# Fitting a helical minibinder to ThiS

The target is the thiamine biosynthesis protein ThiS from an unclassified Arthrobacter: MSFTLNGQPRNTVSVSTLKHLITELTGRELTDAGQPIDKKQLGIAVAVNAELVPRTRWVEVTIQNGDDIEILTAVQGG

The starting design is a 79-residue minibinder: MSKEELKKELGRLLFKFIRRAQEQGINTENVIDGFSYLEDDPNEIKDFGNELVAFYEGVDDEELKKIRKEIKEVLEKLQ

Here is the predicted structure of the unmutated complex.
């Protein structure tokens, strides 16, 4: 499976949903509602093929071959 | 354009605006967090859009001004 993340091609067999992808990228464990288990603010927004995906849908959205995923993070520069 | 289609367009424009603002070094921290919690409810995204448009009224970037105008136009259609 391959997809694009913020303009960079990715190949992965370990993630199937946006929830899993966000956990992999941030190291933050999430509920099925997209809430961090540690209850500390997680400023992340996700779009798939230019369409916003709210946190509550991350668990149900599977990453498809050819998807263009864009992620916004609250932390500037890094 | 249906209400559902307008809601999707608004979400797309909001995401585009925030990404551009971040690229321009404008603080987007609390806006991104609030945006990430929006549900699939046209009233919630409409209210967020109105707040964003007001909050970023003074931006100088020409692309942000253009996107802000597009957001305002979609918001007017959503009433």
């Amino acid at each position: 499976m391959s997809f694009t993340l913020n303009g960079q091609p990715r190949n992965t067999v370990s993630v199937s949903t946006l929830k899993h992808l966000i956990t992999e990228l941030t190291g933050r464990e999430l509920t099925d509602a997209g809430q961090p288990i540690d209850k500390k603010q997680l400023g992340i927004a996700v779009a798939v093929n230019a369409e916003l995906v709210p946190r509550t849908r991350w668990v149900e959205v599977t990453i498809q071959n050819g998807d263009d995923i864009e992620i916004l993070t609250a932390v500037q520069g890094g | 354009m249906s209400k559902e289609e307008l809601k999707k367009e608004l979400g797309r424009l909001l995401f585009k605006f925030i990404r551009r603002a971040q690229e321009q070094g404008i603080n987007t921290e609390n806006v991104i967090d609030g945006f990430s919690y929006l549900e699939d409810d046209p009233n919630e995204i409409k209210d967020f859009g109105n707040e964003l448009v007001a909050f970023y009224e003074g931006v100088d970037d020409e692309e942000l001004k253009k996107i802000r105008k597009e957001i305002k136009e979609v918001l007017e259609k959503l009433q």

The site combines a nonpolar patch on the target (A45, A47, L52, L72) with polar neighbors (Q35, Q41, E51, R55, E70). The binder's first helix lays F15 and I18 on the patch, while its K8 and R19 form salt bridges with target E51 and E70. The second helix contributes I32, F35 and several polar contacts.

All structures and binding outcomes here come from computation, and none has been confirmed by measurement. Each variant changes the binder and is compared with the parent sequence, the best design up to that point.

## 1. E29A + D40S

E29, in the second helix, rests against target A74, and the loop residue D40 grazes target R57. In simulations of the complex, the variant is predicted to bind about as favorably as the parent sequence. A29 only brushes A74 and S40 has no lasting partner, suggesting that neither acid contributes much.

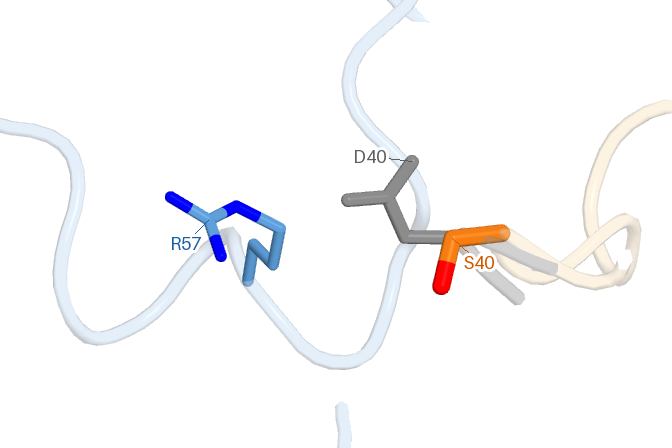
D40S beside target R57, with the old side chain in gray, the new one in orange and target residues in blue. Here and below, any dashes link polar atoms that lie close in one sampled model; a bond that most other predictions lack is treated as absent in the text.

## 2. E29Q + D40E

The acid beside target A74 becomes an amide, and the one near target R57 grows longer. The predicted call is no difference. Q29 keeps the A74 contact, and E40 hydrogen-bonds to target Q35. Such a bond may gain little over the bonds to water it replaces.

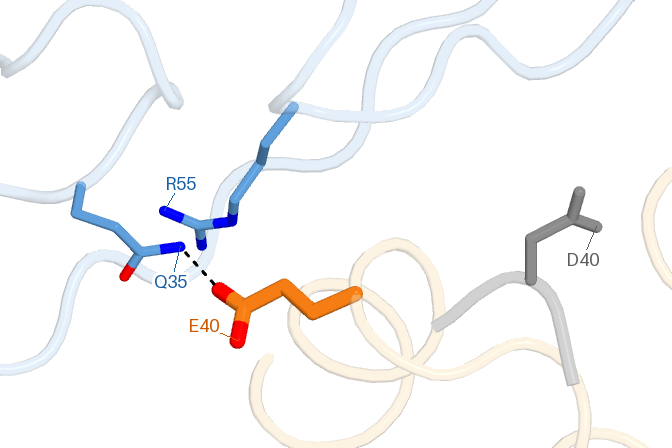
D40E with target Q35 and R55, the old binder laid onto the new pose.

## 3. D40N

This change neutralizes the aspartate that skims target R57. With D40N in place, the binder is predicted to match the parent sequence. N40 lightly touches target P54 instead, and the position appears peripheral.

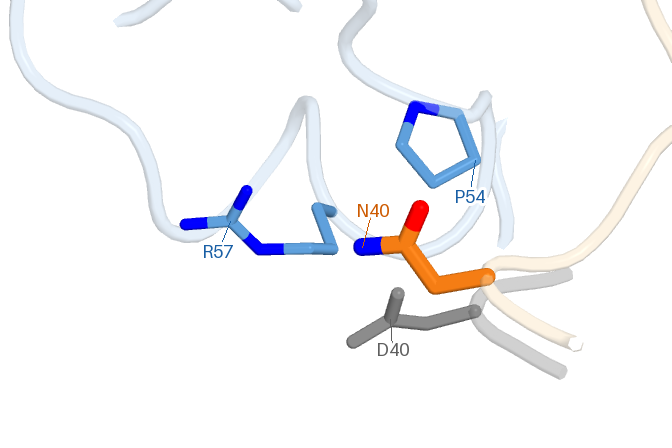
D40N with target P54 and R57.

## 4. L38V

L38, in the loop after the second helix, has a glancing contact with target P54. Valine here leaves predicted binding about where it was. V38 settles against target L52, apparently an even exchange of nonpolar contacts.

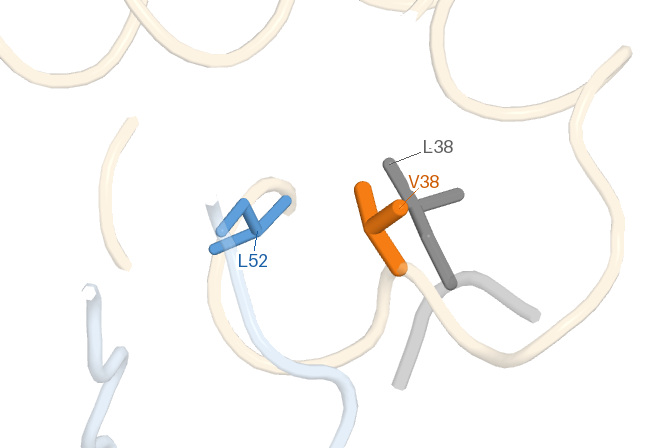
L38V with target L52.

## 5. F15L + F35M

Both rings become aliphatic side chains. F15 covers target A45, V46, A47, L52, E70 and L72, while F35 lies on A45 and L52. The modelled variant binds about as well as the parent sequence.

L15 retains target A47, L52 and L72, and M35 retains L52. The smaller footprint may be offset elsewhere, since binder I32 reaches target A45 and binder N30 hydrogen-bonds to target Q41.

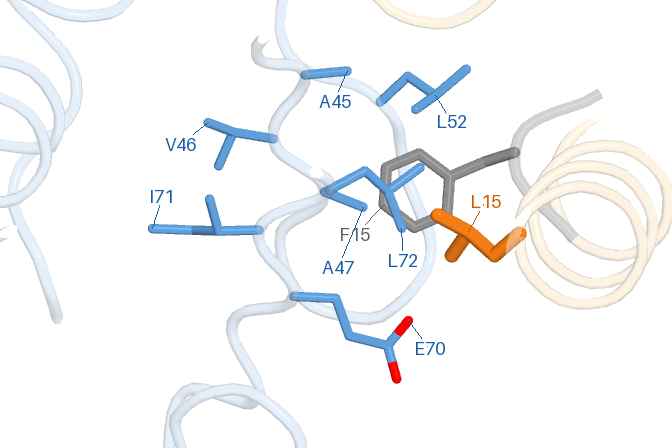
F15L with target A45, V46, A47, L52, E70, I71 and L72.

## 6. Y37W

Y37, in the second helix, leans on target Q35 and R55. For tryptophan, the computed verdict is no difference. W37 meets the same residues, so the larger ring seems to find nothing more to grip.

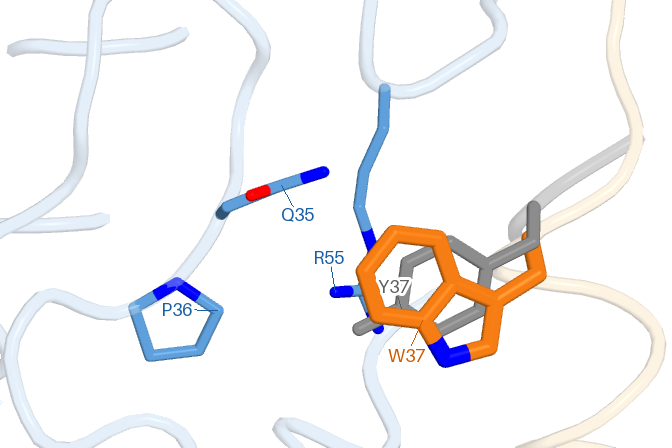
Y37W with target Q35, P36 and R55.

## 7. K7R + N30D

Neither K7 in the first helix nor N30 in the second has a persistent target contact. With both changes, the binder is expected to match the parent sequence. R7 stays free and D30 just brushes target Q41, consistent with positions outside the main interface.

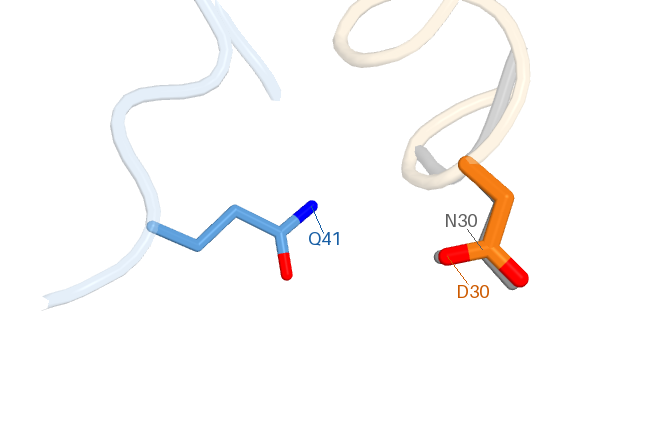
N30D with target Q41.

## 8. S36G + Y37Q

S36 sits against target I44 and A45 and hydrogen-bonds to target R55, while Y37 lies along target Q35 and R55. Together the changes shift predicted binding favorably, and the variant becomes the parent sequence.

G36 bonds to R55 through its backbone. Q37 stays against R55 and hydrogen-bonds to target Q35, and binder D33 gains bonds to the backbone of target L42 and G43. Less bulk may let the helix seat better against this polar edge, though neither change is tested alone.

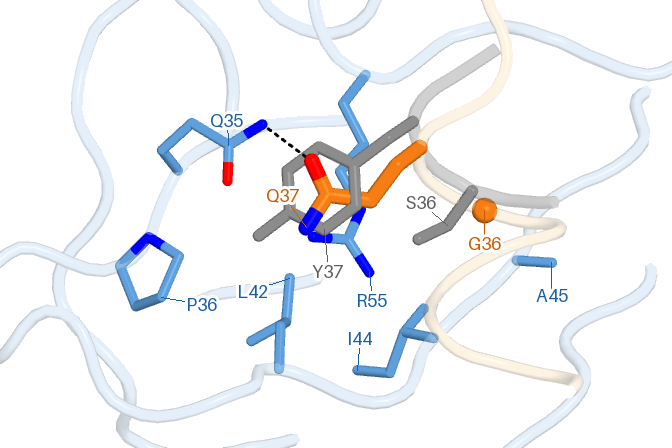
S36G + Y37Q with target Q35, P36, L42, I44, A45 and R55.

## 9. F35L

In the new parent sequence, F35 touches target A45, L52 and L72. The leucine variant is predicted to bind more favorably than the parent sequence, and it is carried forward.

L35 keeps A45 and L52 but gives up L72, and binder D33 loses its bond to target L42. Leucine is chemically suited to this nonpolar patch, but the contacts do not explain the gain.

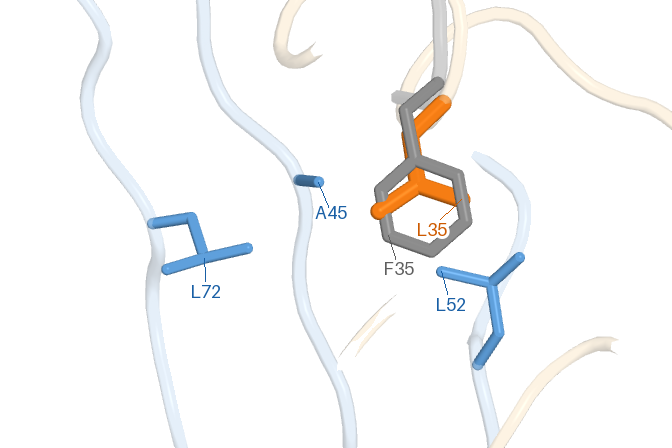
F35L with target A45, L52 and L72.

## 10. F15Y + D33E + L35Y

F15 spans the target's patch from A45 to L72 and touches E70. D33 bonds to target Q41 and the G43 backbone and pairs with R55, while L35 rests on target A45 and L52. The predicted call is better, and all three changes enter the parent sequence.

The pose shifts. Y15 covers target A47, A50, L52 and L72 and hydrogen-bonds to E70, combining a nonpolar ring with a donor for the neighboring acid. E33 keeps the G43 bond and R55 salt bridge, and Y35 lies across L52 and P54.

Binder G11 gains a backbone-to-backbone hydrogen bond with target L52, and binder R12 forms a salt bridge with target E51. These additions plausibly help, but no single change can take the credit.

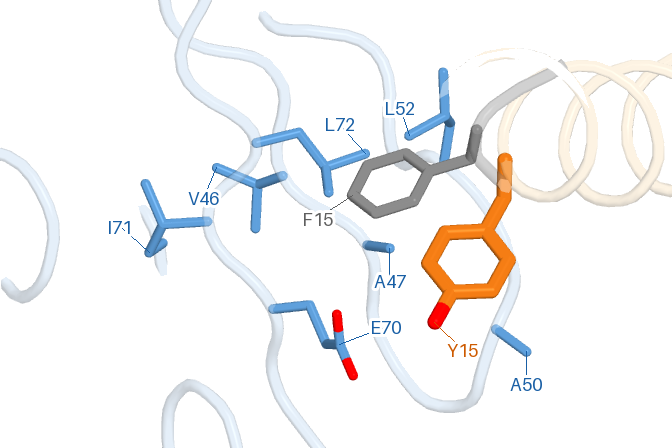
F15Y with target V46, A47, A50, L52, E70, I71 and L72.

## 11. G11S + I18V + Y35A

G11 makes the backbone bond to target L52, I18 touches target L72, and Y35 covers target L52 and P54. With these changes, the binder is predicted to underperform the parent sequence by a wide margin.

V18 still reaches L72, but S11 loses the backbone bond, A35 scarcely meets L52, and binder K8 loses its salt bridge to target E51. A side chain at position 11 may obstruct the close backbone approach, while alanine probably leaves nonpolar surface uncovered.

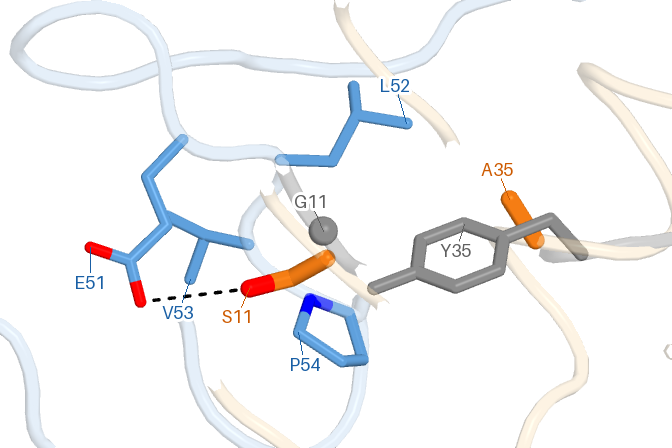
G11S + Y35A with target E51, L52, V53 and P54.

## 12. R12F + G36Y

R12 pairs with target E51, and the backbone of G36 now bonds to target Q35. Placing rings at both positions shifts predicted binding very unfavorably.

F12 moves to target A50. Y36 contacts target A45, P54 and R55 and bonds to the backbone of V46 and V53. However, both salt bridges to E51 disappear, as do binder Y35's contact with P54 and binder Q37's bond to target Q35. The new contacts apparently cannot repay those they displace.

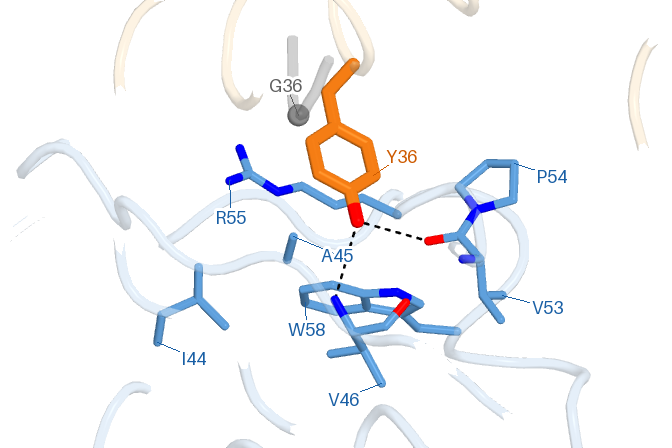
G36Y with target I44, A45, V46, V53, P54, R55 and W58.

## 13. R12M + Y15R + E29N

The changes replace the arginine paired with target E51, the tyrosine bridging the patch and target E70, and the glutamate beside target A74. The modelled variant binds far less favorably than the parent sequence.

In a shifted pose, M12 touches target A50, R15 forms a salt bridge with E70, and N29 bonds to the target V75 backbone. Target L52 loses its contacts with binder Y15, L14 and G11. The new polar bonds seem a poor trade for L52 and the R12 salt bridge.

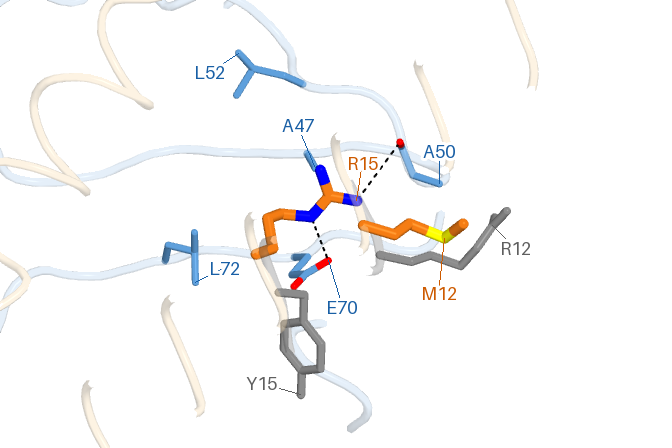
Y15R + R12M with target A47, A50, L52, E70 and L72, the old binder laid onto the new pose.

## 14. I32V

I32, in the second helix, fits between the target's G43–A45 and L72–A74 segments. For valine, the computed call is worse. V32 no longer reaches L72 or T73, and binder R12 loses its salt bridge with target E51. With one carbon fewer, the side chain probably underfills its space.

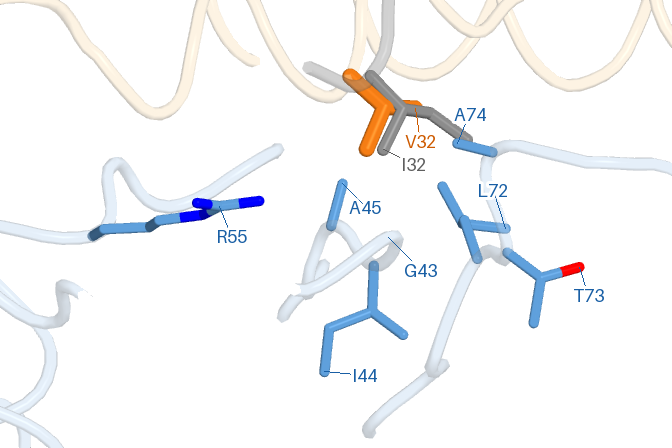
I32V with target G43, I44, A45, R55, L72, T73 and A74.

## 15. R12M + Y15W + I32L

R12 pairs with target E51, Y15 covers the patch and bonds to target E70, and I32 spans the two target segments. With all three changed, the binder is expected to underperform the parent sequence.

W15 keeps the E70 bond and extends to target A45 and V46. M12 touches E51 without a complementary charge, and L32 retains only target A74. Those losses may outweigh the broader ring, whose own effect is not isolated.

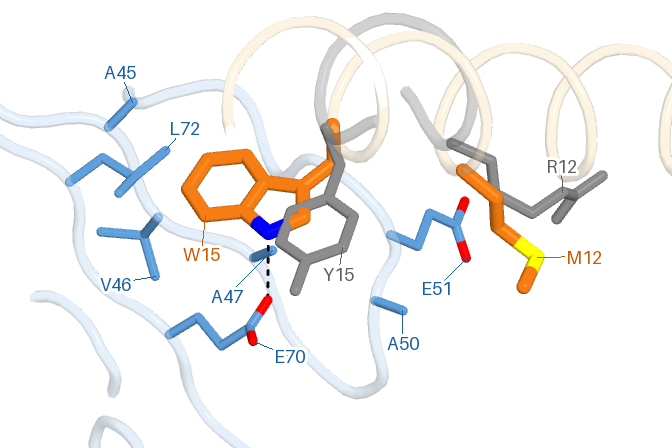
Y15W + R12M with target A45, V46, A47, A50, E51, E70 and L72.

## 16. E29V

E29 still rests against target A74. Valine here shifts predicted binding favorably, and the change is kept.

V29 contacts both A74 and Q76, and the target's C-terminal tail engages further. Binder Q22 meets V75, binder N27 bonds to the Q76 backbone, and binder G25 bonds backbone to backbone with G78, although binder Q22 and I32 let go of T73. Alanine and glutamine gave no gain in earlier paired changes, so the tail may prefer a branched, nonpolar surface.

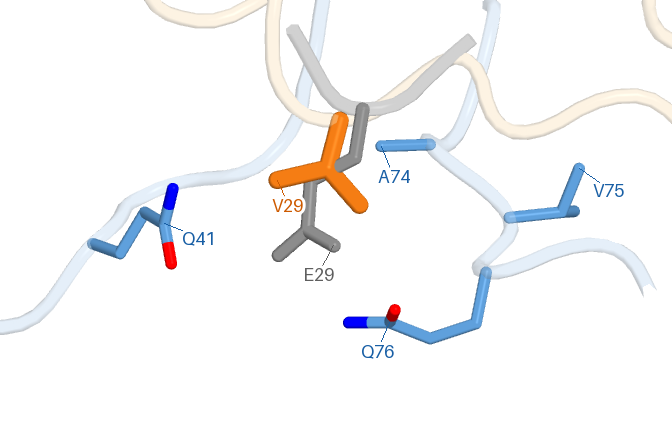
E29V with target Q41, A74, V75 and Q76.

## 17. Y15S + I32S

Serine replaces Y15, which covers the patch and bonds to target E70, and I32, which lies on target G43–A45 and A74. The variant is predicted to bind far less favorably, and the parent sequence stands. No reliable binding geometry emerges, so new contacts cannot be assigned. Removing both large side chains probably strips away much of the nonpolar interface.

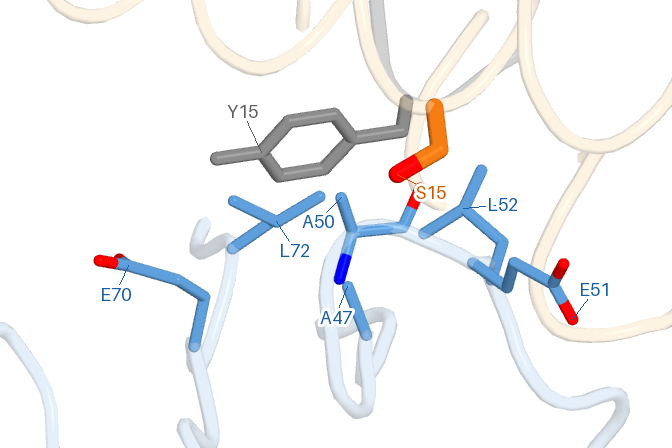
Y15S with target A47, A50, E51, L52, E70 and L72.

## The resulting design

The best design is variant 16: MSKEELKKELGRLLYKFIRRAQEQGINTVNVIEGYGQLEDDPNEIKDFGNELVAFYEGVDDEELKKIRKEIKEVLEKLQ

It differs from the start by F15Y + E29V + D33E + F35Y + S36G + Y37Q. Its predicted binding is far better, and its interface is modelled with confidence.

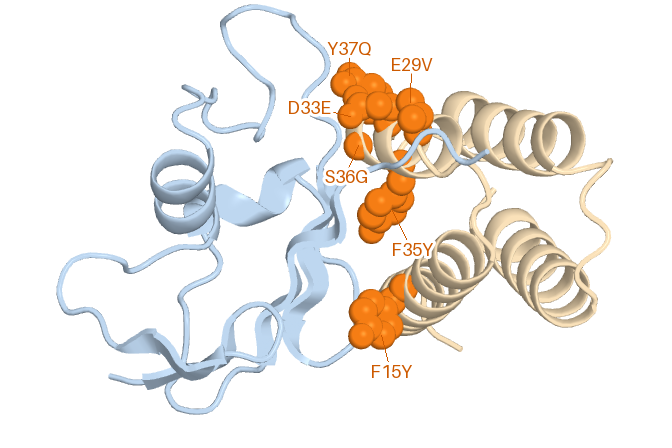
The whole final complex, with the target in pale blue, the binder in pale orange and side chains that differ from the start as orange spheres.

## What ThiS asks of a binder

The predictions favor a nonpolar center. Binder Y15 covers target A47, L52 and L72 while bonding to E70, and isoleucine at position 32 fits against target G43–A45 and A74. Position 35 suits a substantial side chain, such as leucine or tyrosine, over target L52. Valine at position 29 helps engage the target's tail.

Around this center, the favored design places K8 and R12 at target E51, R19 at E70, E33 at R55 and Q37 at target Q35. Glycines at binder positions 11 and 36 allow close backbone contacts. Positions 7, 30, 38 and 40 appear tolerant of the changes tried.

The predictions argue against shortening I32. Less directly, because these changes come in groups, they also disfavor serine or arginine at position 15, alanine at 35, side chains at the two glycines and loss of the charge at 12. Extra contacts alone do not ensure a predicted gain, particularly when they cost the hold on target E51 and L52.